The target is a ribulose-5-phosphate 4-epimerase/fuculose-1-phosphate aldolase from Alphaproteobacteria. Its binding site combined beta strands with neighboring helices and loops.

Target sequence: MVTPTNVSLGFLDPARISRIDAEGRVVSGDPPTKEVPLHAALYDTRTNAGAVVHLHSTHSVALSMLPEIDARAALPSMTPYYLMKCGQTALIPYYRPGDPAVASAITGLAGKYSSILLANHGPVVSAETLEAAVFATEELEETAKLYLLLRGLNPRFLSPEQENDLVKTFGLALPESGS

The starting design was a 63-residue minibinder: QDSFIFAHLDENGQMFFFLLDDDDDDDDDEVAEKVAKALLRLLARYKGQPGFYASIFVRIRRR

Folding the sequences together gives this model.
């Protein structure tokens, strides 16, 4: 039996908000996680982003471990909603927790990806708004789940023509055409 | 001169907030509440997964 910890808005205490200086040092309150540089690297190259979400979600992590994954096109064009919310997904190789090289690897994507998988670790997703980033993170996780369920079954993905129609209809900015 | 809120929710359901260099608490409180709601949404959907962790980094635009 697992006793879940429920976090309500009543646990949010403004007096518990810590302050961080421009160098990432805590000036009051609890110390931050080592993942702050990860988020900062995304903002350096995606200057229009208003929010970044990082999650240790099971299906996204599992996807990042598969040998067939193309590091610059981690998921096929599976659903319109994946393309519209996430675009294309990049895979960053494994780095140990706290390794500063992860920030350099993200910077090397040159801001072309709002949806990134850190191998054996989890997704990092950016968007213009917090709501969009959360929805995109959830959509990435569900799309990874669909991929895992269909792996080896030769599913019908969206065609290049269907993908291009979505791009034109909704003004999507994909890093490159797939197939 | 953007300001940021960084927040994370750990496997035990503990929520932590960090404010980067901003004196205007009124805007920070409203954004912090939105971040907390987003973390609670992710917790509700994904709790029970091994090693659950979520973090959010939000840009606050200066007025």
């Amino acid at each position: 039996m697992v006793t879940p910890t429920n976090v309500s808005l009543g646990f949010l205490d403004p007096a518990r908000i810590s302050r961080i200086d421009a160098e990432g040092r805590v000036v009051s309150g609890d110390p931050p996680t080592k993942e702050v540089p990860l988020h900062a690297a995304l903002y350096d190259t995606r200057t229009n982003a208003g929010a970044v979400v990082h999650l240790h979600s099971t299906h996204s992590v599992a996807l990042s471990m598969l040998p067939e994954i193309d590091a610059r096109a981690a998921l096929p064009s599976m659903t319109p909603y994946y393309l519209m919310k996430c675009g294309q997904t990049a895979l960053i190789p494994y780095y140990r927790p706290g390794d500063p090289a992860v920030a350099s690897a993200i910077t090397g994507l040159a801001g072309k990806y709002s949806s990134i998988l850190l191998a054996n670790h989890g997704p990092v997703v950016s968007a213009e708004t917090l709501e969009a980033a959360v929805f995109a993170t959830e959509e990435l996780e569900e799309t990874a789940k669909l991929y895992l369920l269909l792996r080896g079954l030769n599913p019908r993905f969206l065609s290049p023509e269907q993908e291009n129609d979505l791009v034109k209809t909704f003004g999507l900015a994909l890093p490159e055409s797939g197939s | 001169q953007d300001s940021f809120i960084f927040a994370h929710l750990d496997e035990n359901g503990q929520m932590f907030f960090f404010l980067l260099d901003d004196d205007d608490d009124d805007d920070d409180d409203e954004v912090a509440e939105k971040v907390a709601k987003a973390l609670l949404r992710l917790l509700a959907r994904y709790k029970g997964q091994p090693g659950f962790y979520a973090s959010i980094f939000v840009r606050i635009r200066r007025r």

All structures and binding effects here were computed rather than measured, and may be mistaken. Replacements always refer to the binder, and each variant was compared with the current lead, initially the starting design.

The first variant combined F4M, A38E and R59Q. Phe4 rested on target Tyr43 and Ala38 on Leu130, while Arg59, in the third strand, hydrogen-bonded to the target backbone at Thr47, Ala49 and Gly50. One would expect this variant to bind far more weakly. Met4 kept its partner, but Gln59 held no steady contact, and Glu38 put a charge against target Leu130 and Val134. Either could have been costly.

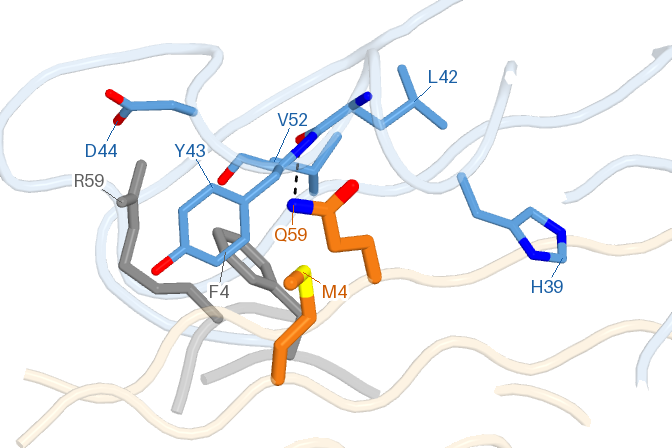
R59Q and F4M near target His39 and Tyr43, with old side chains gray, new ones orange and target residues blue. These views use one predicted model apiece and draw its polar contacts as dashes; the text counts only contacts that most of the models share.

Next came G51D, in a loop grazing target His56, and I56L, on a strand against target Val53 and Leu130. Introducing them was predicted to leave binding intact. Leu56 kept both partners and Asp51 stayed peripheral, suggesting that the hydrophobic patch accepted either aliphatic shape.

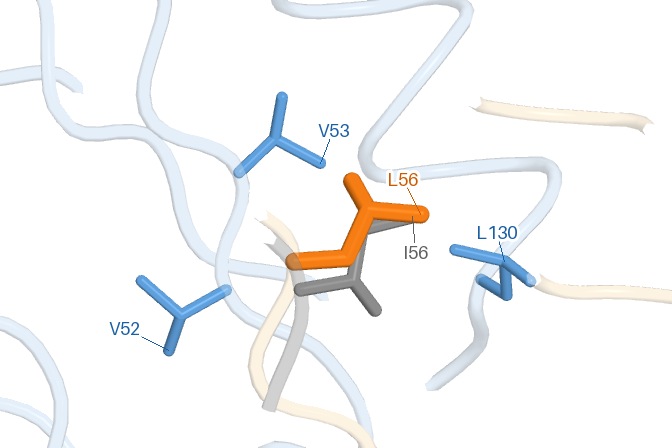
I56L beside target Val53 and Leu130.

F18L, L19V and Y46R followed. In the second strand, Phe18 covered target Ser18, Ile20 and Asp30 through Pro32, and Leu19 paired with the target backbone. Helical Tyr46 lay against target Leu55, Glu138 and Glu141. Predicted affinity fell sharply. Val19 preserved the pairing, but Leu18 reached only Ile20 and Pro32, and Arg46 merely brushed Ser57. Lost aromatic packing was a plausible cause.

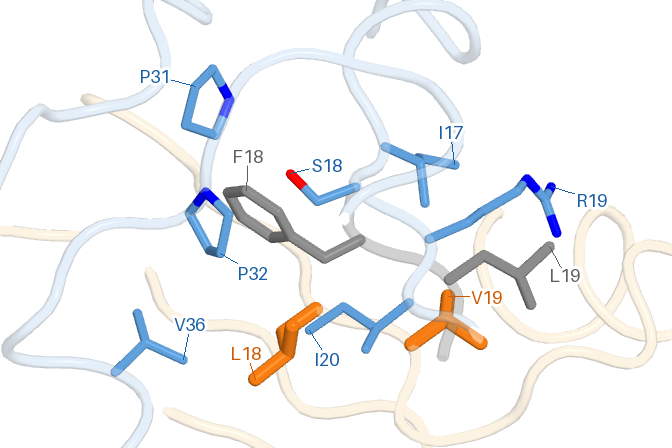
F18L and L19V near target Ser18, Ile20 and Pro32.

Another variant carried F6Y, F18Y and F52L, where the phenylalanines touched target Val36 and His39, the Pro32 region, and Leu55, respectively. The changes seemed to hurt modelled binding. Both tyrosines kept their packing, and Tyr18 added a hydrogen bond to the Pro31 backbone, but Leu52 lost steady contact. That loss, or the cost of burying a hydroxyl, may have been responsible.

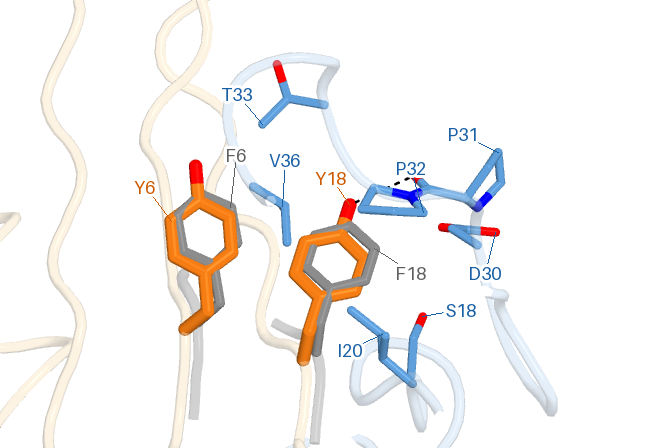
F18Y and F6Y near target Pro31, Thr33 and Val36.

L20R and L42S replaced leucines lying on target Ile20 and Val134, respectively. Against the current lead, predicted binding was far weaker. No reliable bound arrangement emerged, so contacts could not explain it, although removing two hydrophobic side chains might have disturbed the interface or the fold.

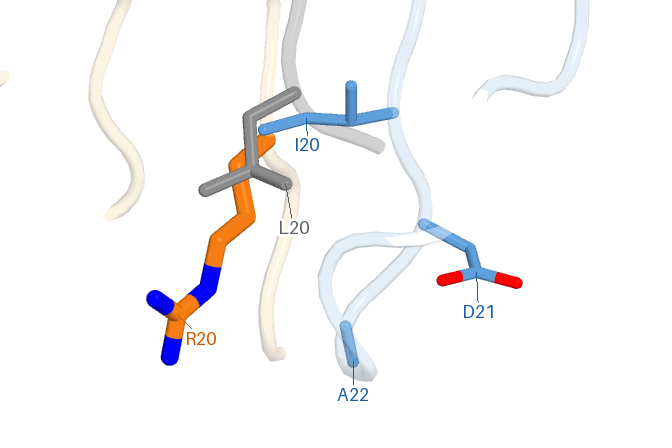
L20R with target Ile20, Asp21 and Ala22.

F6Y returned alongside Q14E, at a loop position skimming target Arg16. One would expect this variant to bind about as tightly as the lead. Tyr6 packed against target His39 and hydrogen-bonded to it. Its apparent tolerance pointed to F18Y or F52L as the source of the earlier setback.

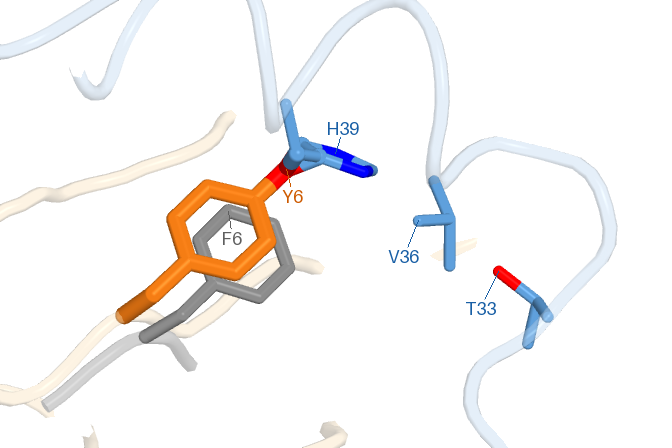
F6Y beside target Thr33, Val36 and His39.

F4H and Y46H exchanged the rings facing target Tyr43 and the Leu55 region. Introducing them was predicted to lower binding. His4 gained a hydrogen bond to Tyr43, while His46 touched Ser57 and Glu141 but lost Leu55 and Glu138. Smaller, more polar rings probably covered these surfaces less well.

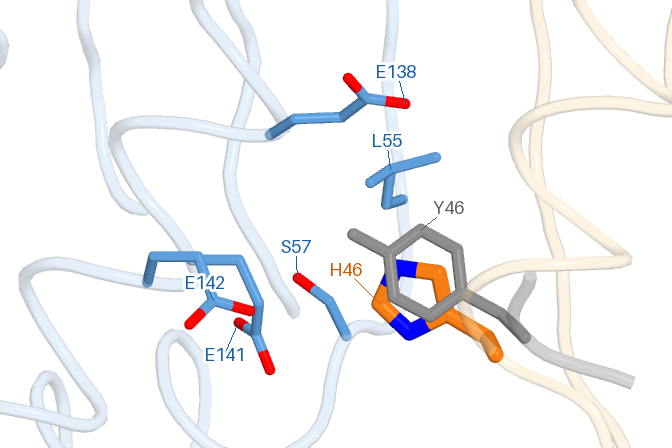
Y46H among target Leu55, Ser57, Glu138 and Glu141.

A36V, L40K and R41L all lay in the helix. Ala36 grazed target Leu9, Leu40 had no steady partner, and Arg41 lay on Phe135 and formed a salt bridge with Glu138. Computed affinity dropped steeply. Val36 and Lys40 both met Leu9, but Leu41 scarcely reached the target. Losing the arginine's reach and charge may have outweighed the new packing.

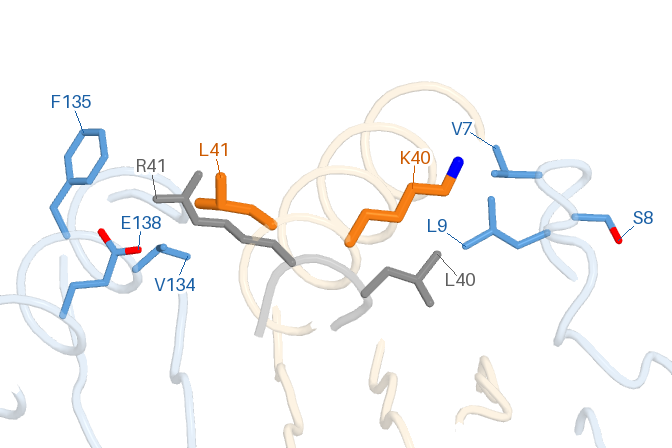
L40K and R41L near target Leu9, Phe135 and Glu138.

L20E and Y46R were then combined with S55T. Leu20 touched target Ile20, Tyr46 covered the Leu55 region, and Ser55 hydrogen-bonded to His39 and the His54 backbone. The combination seemed to hurt predicted binding badly. Thr55 preserved those bonds, but Glu20 set a charge against Ile20, and Arg46 again abandoned the tyrosine's partners, strengthening the case for tyrosine there.

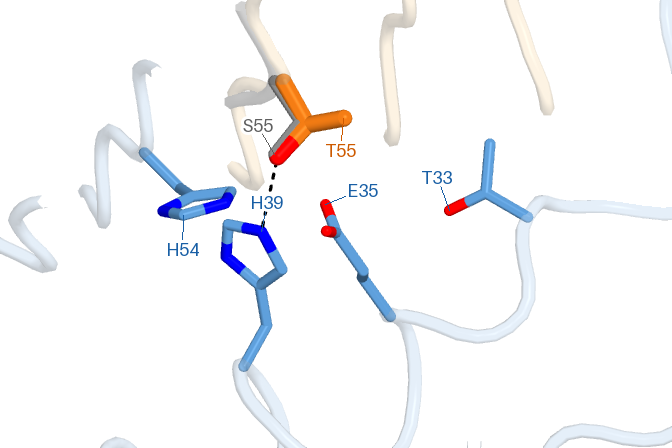
S55T near target His39 and His54.

N12S altered a loop residue without steady contact, and F57M a third-strand residue against target His39 and Tyr43. Versus the current lead, predicted binding was stronger, and both replacements were carried forward. The binder shifted, with Met57 retaining the packing and backbone bonds and Ser12 remaining unengaged. Flexible methionine may have fitted better, but neither replacement was tested alone.

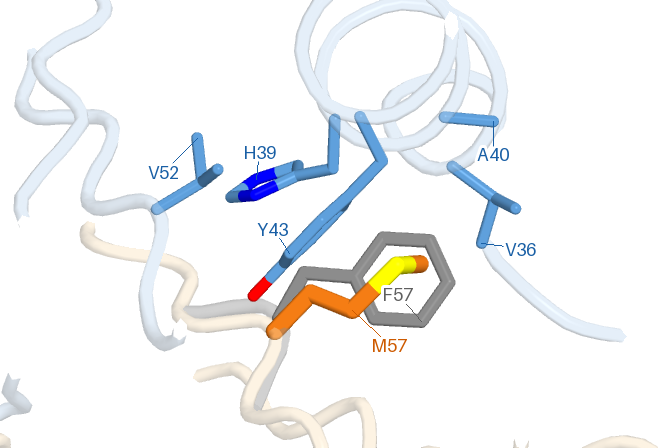
F57M beside target His39, Tyr43 and Val52.

On this new lead, H8S replaced a histidine touching target Thr33, and D24L a loop aspartate salt-bridged to Arg19. One would expect this variant to bind about equally tightly. Both contacts faded to a graze, suggesting that neither contributed much.

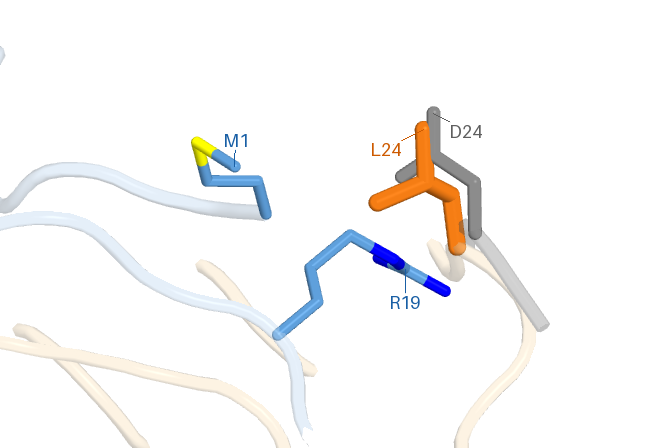
D24L near target Met1 and Arg19.

L40I, S55Y and R62M came next. Leu40 skimmed target Phe11, Ser55 bonded to His39, and Arg62 had no stable partner. Introducing the three was predicted to lower binding greatly. Ile40 reached Leu9 and Met62 stayed free. Tyr55 lost the His39 hydrogen bond and packed against target Glu35 and His54, which binder Tyr53 relinquished as the binder moved. The bulky ring probably crowded its neighbor.

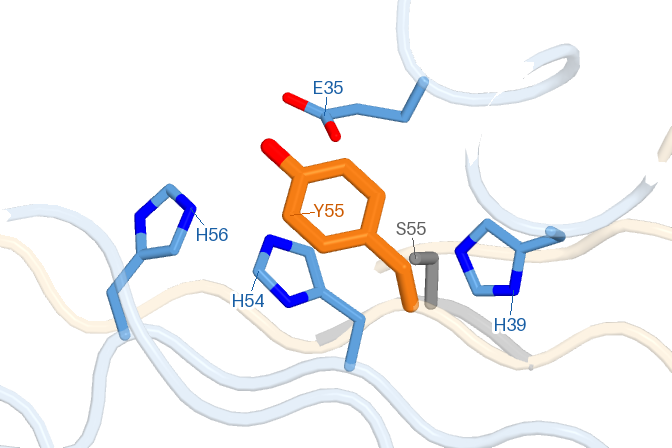
S55Y among target Glu35, His39 and His54.

G13M, K37V and R45H changed a glycine near target Phe11, an unengaged lysine, and an arginine salt-bridged to Glu138 and Glu142. Predicted affinity stayed roughly put. Met13 settled on Phe11, Val37 remained unengaged, and His45 hydrogen-bonded to Glu138. The salt bridges were apparently dispensable, or offset by the new contacts.

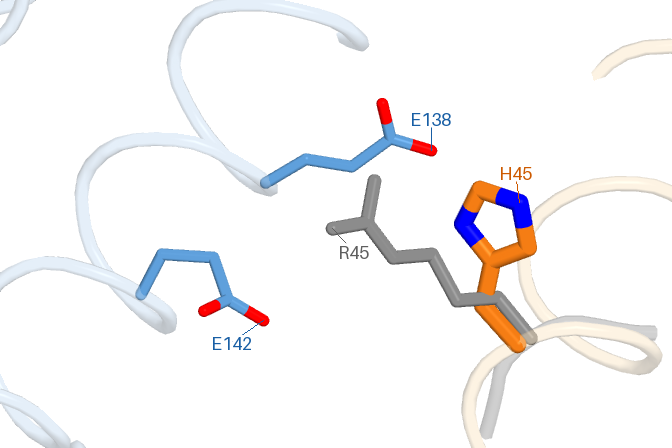
R45H beside target Glu138 and Glu142.

D29K reversed a helix charge near target Val2, while R62K changed a residue with no lasting contact. The pair seemed to do little to modelled binding. Although the binder shifted, Lys29 only brushed Leu9 and Lys62 stayed free, consistent with both being peripheral.

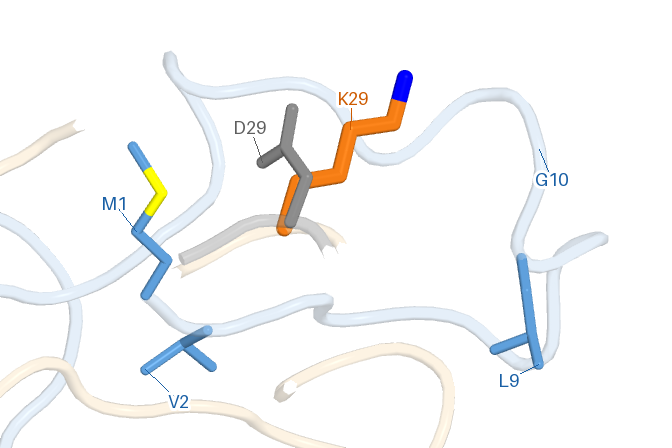
D29K near target Val2 and Leu9.

D21L and A54S replaced a loop aspartate grazing target Ala22 and a third-strand alanine grazing His54 and Leu55. Against the lead, computed binding was far weaker. Leu21 gained a backbone bond to target Ile20 and packing on target Asp21 and Ala22, while Ser54 stayed marginal. The binder moved, losing the packing of its Arg41 on Glu138 and Phe52 on Leu55. Each loss had been tolerated separately, so the contacts did not clearly explain the drop.

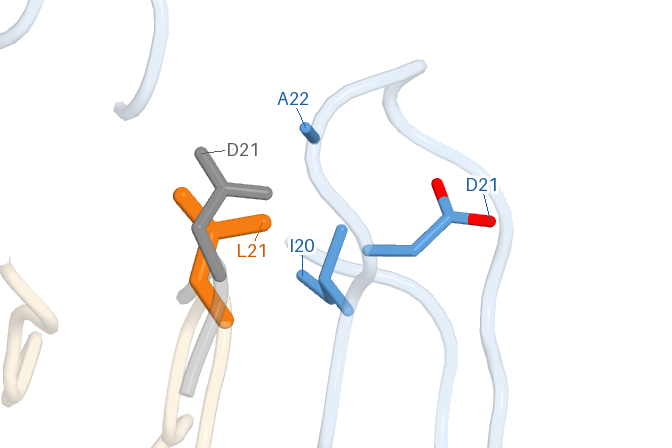
D21L beside target Ile20, Asp21 and Ala22.

F16Q and D21G, at positions skimming target Asp30 and Ala22, accompanied Q49S, whose loop glutamine hydrogen-bonded to Thr58. One would expect this variant to bind more tightly, and it became the lead. Gln16 and Gly21 made no steady contacts. In the shifted complex, Ser49 bonded to target Thr58 and the His56 backbone and lay against Ser57, while binder Gly51 gained a backbone bond to His56. The shorter serine may have drawn the loop closer, though its effect was not isolated.

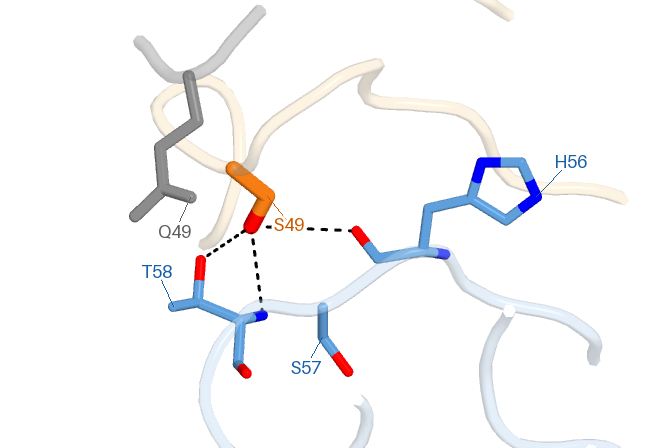
Q49S with target His56, Ser57 and Thr58.

That variant was the best overall, carrying N12S, F16Q, D21G, Q49S and F57M. It had a confidently modelled interface and was predicted to bind far better than the starting design.

Final sequence: QDSFIFAHLDESGQMQFFLLGDDDDDDDDEVAEKVAKALLRLLARYKGSPGFYASIMVRIRRR

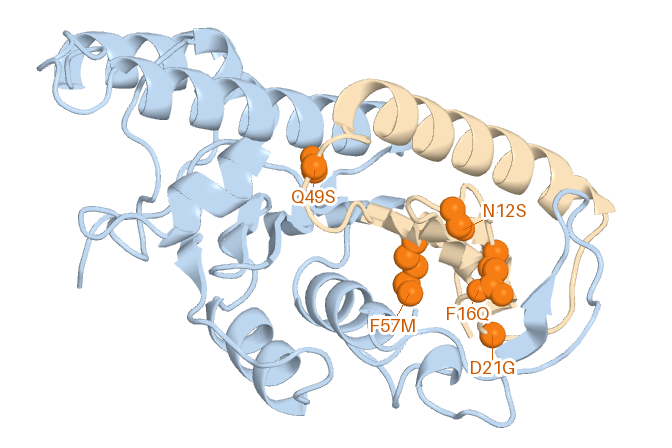
The final complex, with the target pale blue, the binder pale orange and side chains differing from the start as orange spheres.

For this target, the predictions favored a binder strand, residues 53 to 59, paired with the target backbone from Gly50 to His56. Along it they favored Tyr53, a small hydrogen-bonding residue at 55, an aliphatic one at 56, methionine at 57 and arginine at 59, with serine at 49 in the preceding loop. The helix did best with Arg41 facing target Glu138 and Tyr46 covering target Leu55, and the other strands with aromatic rings at 4, 6 and 18.

Mostly on the evidence of combined replacements, the predictions argued against bulk at 55, shortening Arg41 or Arg59, giving up Tyr46, and placing charges at 20 or 38, which faced hydrophobic target residues.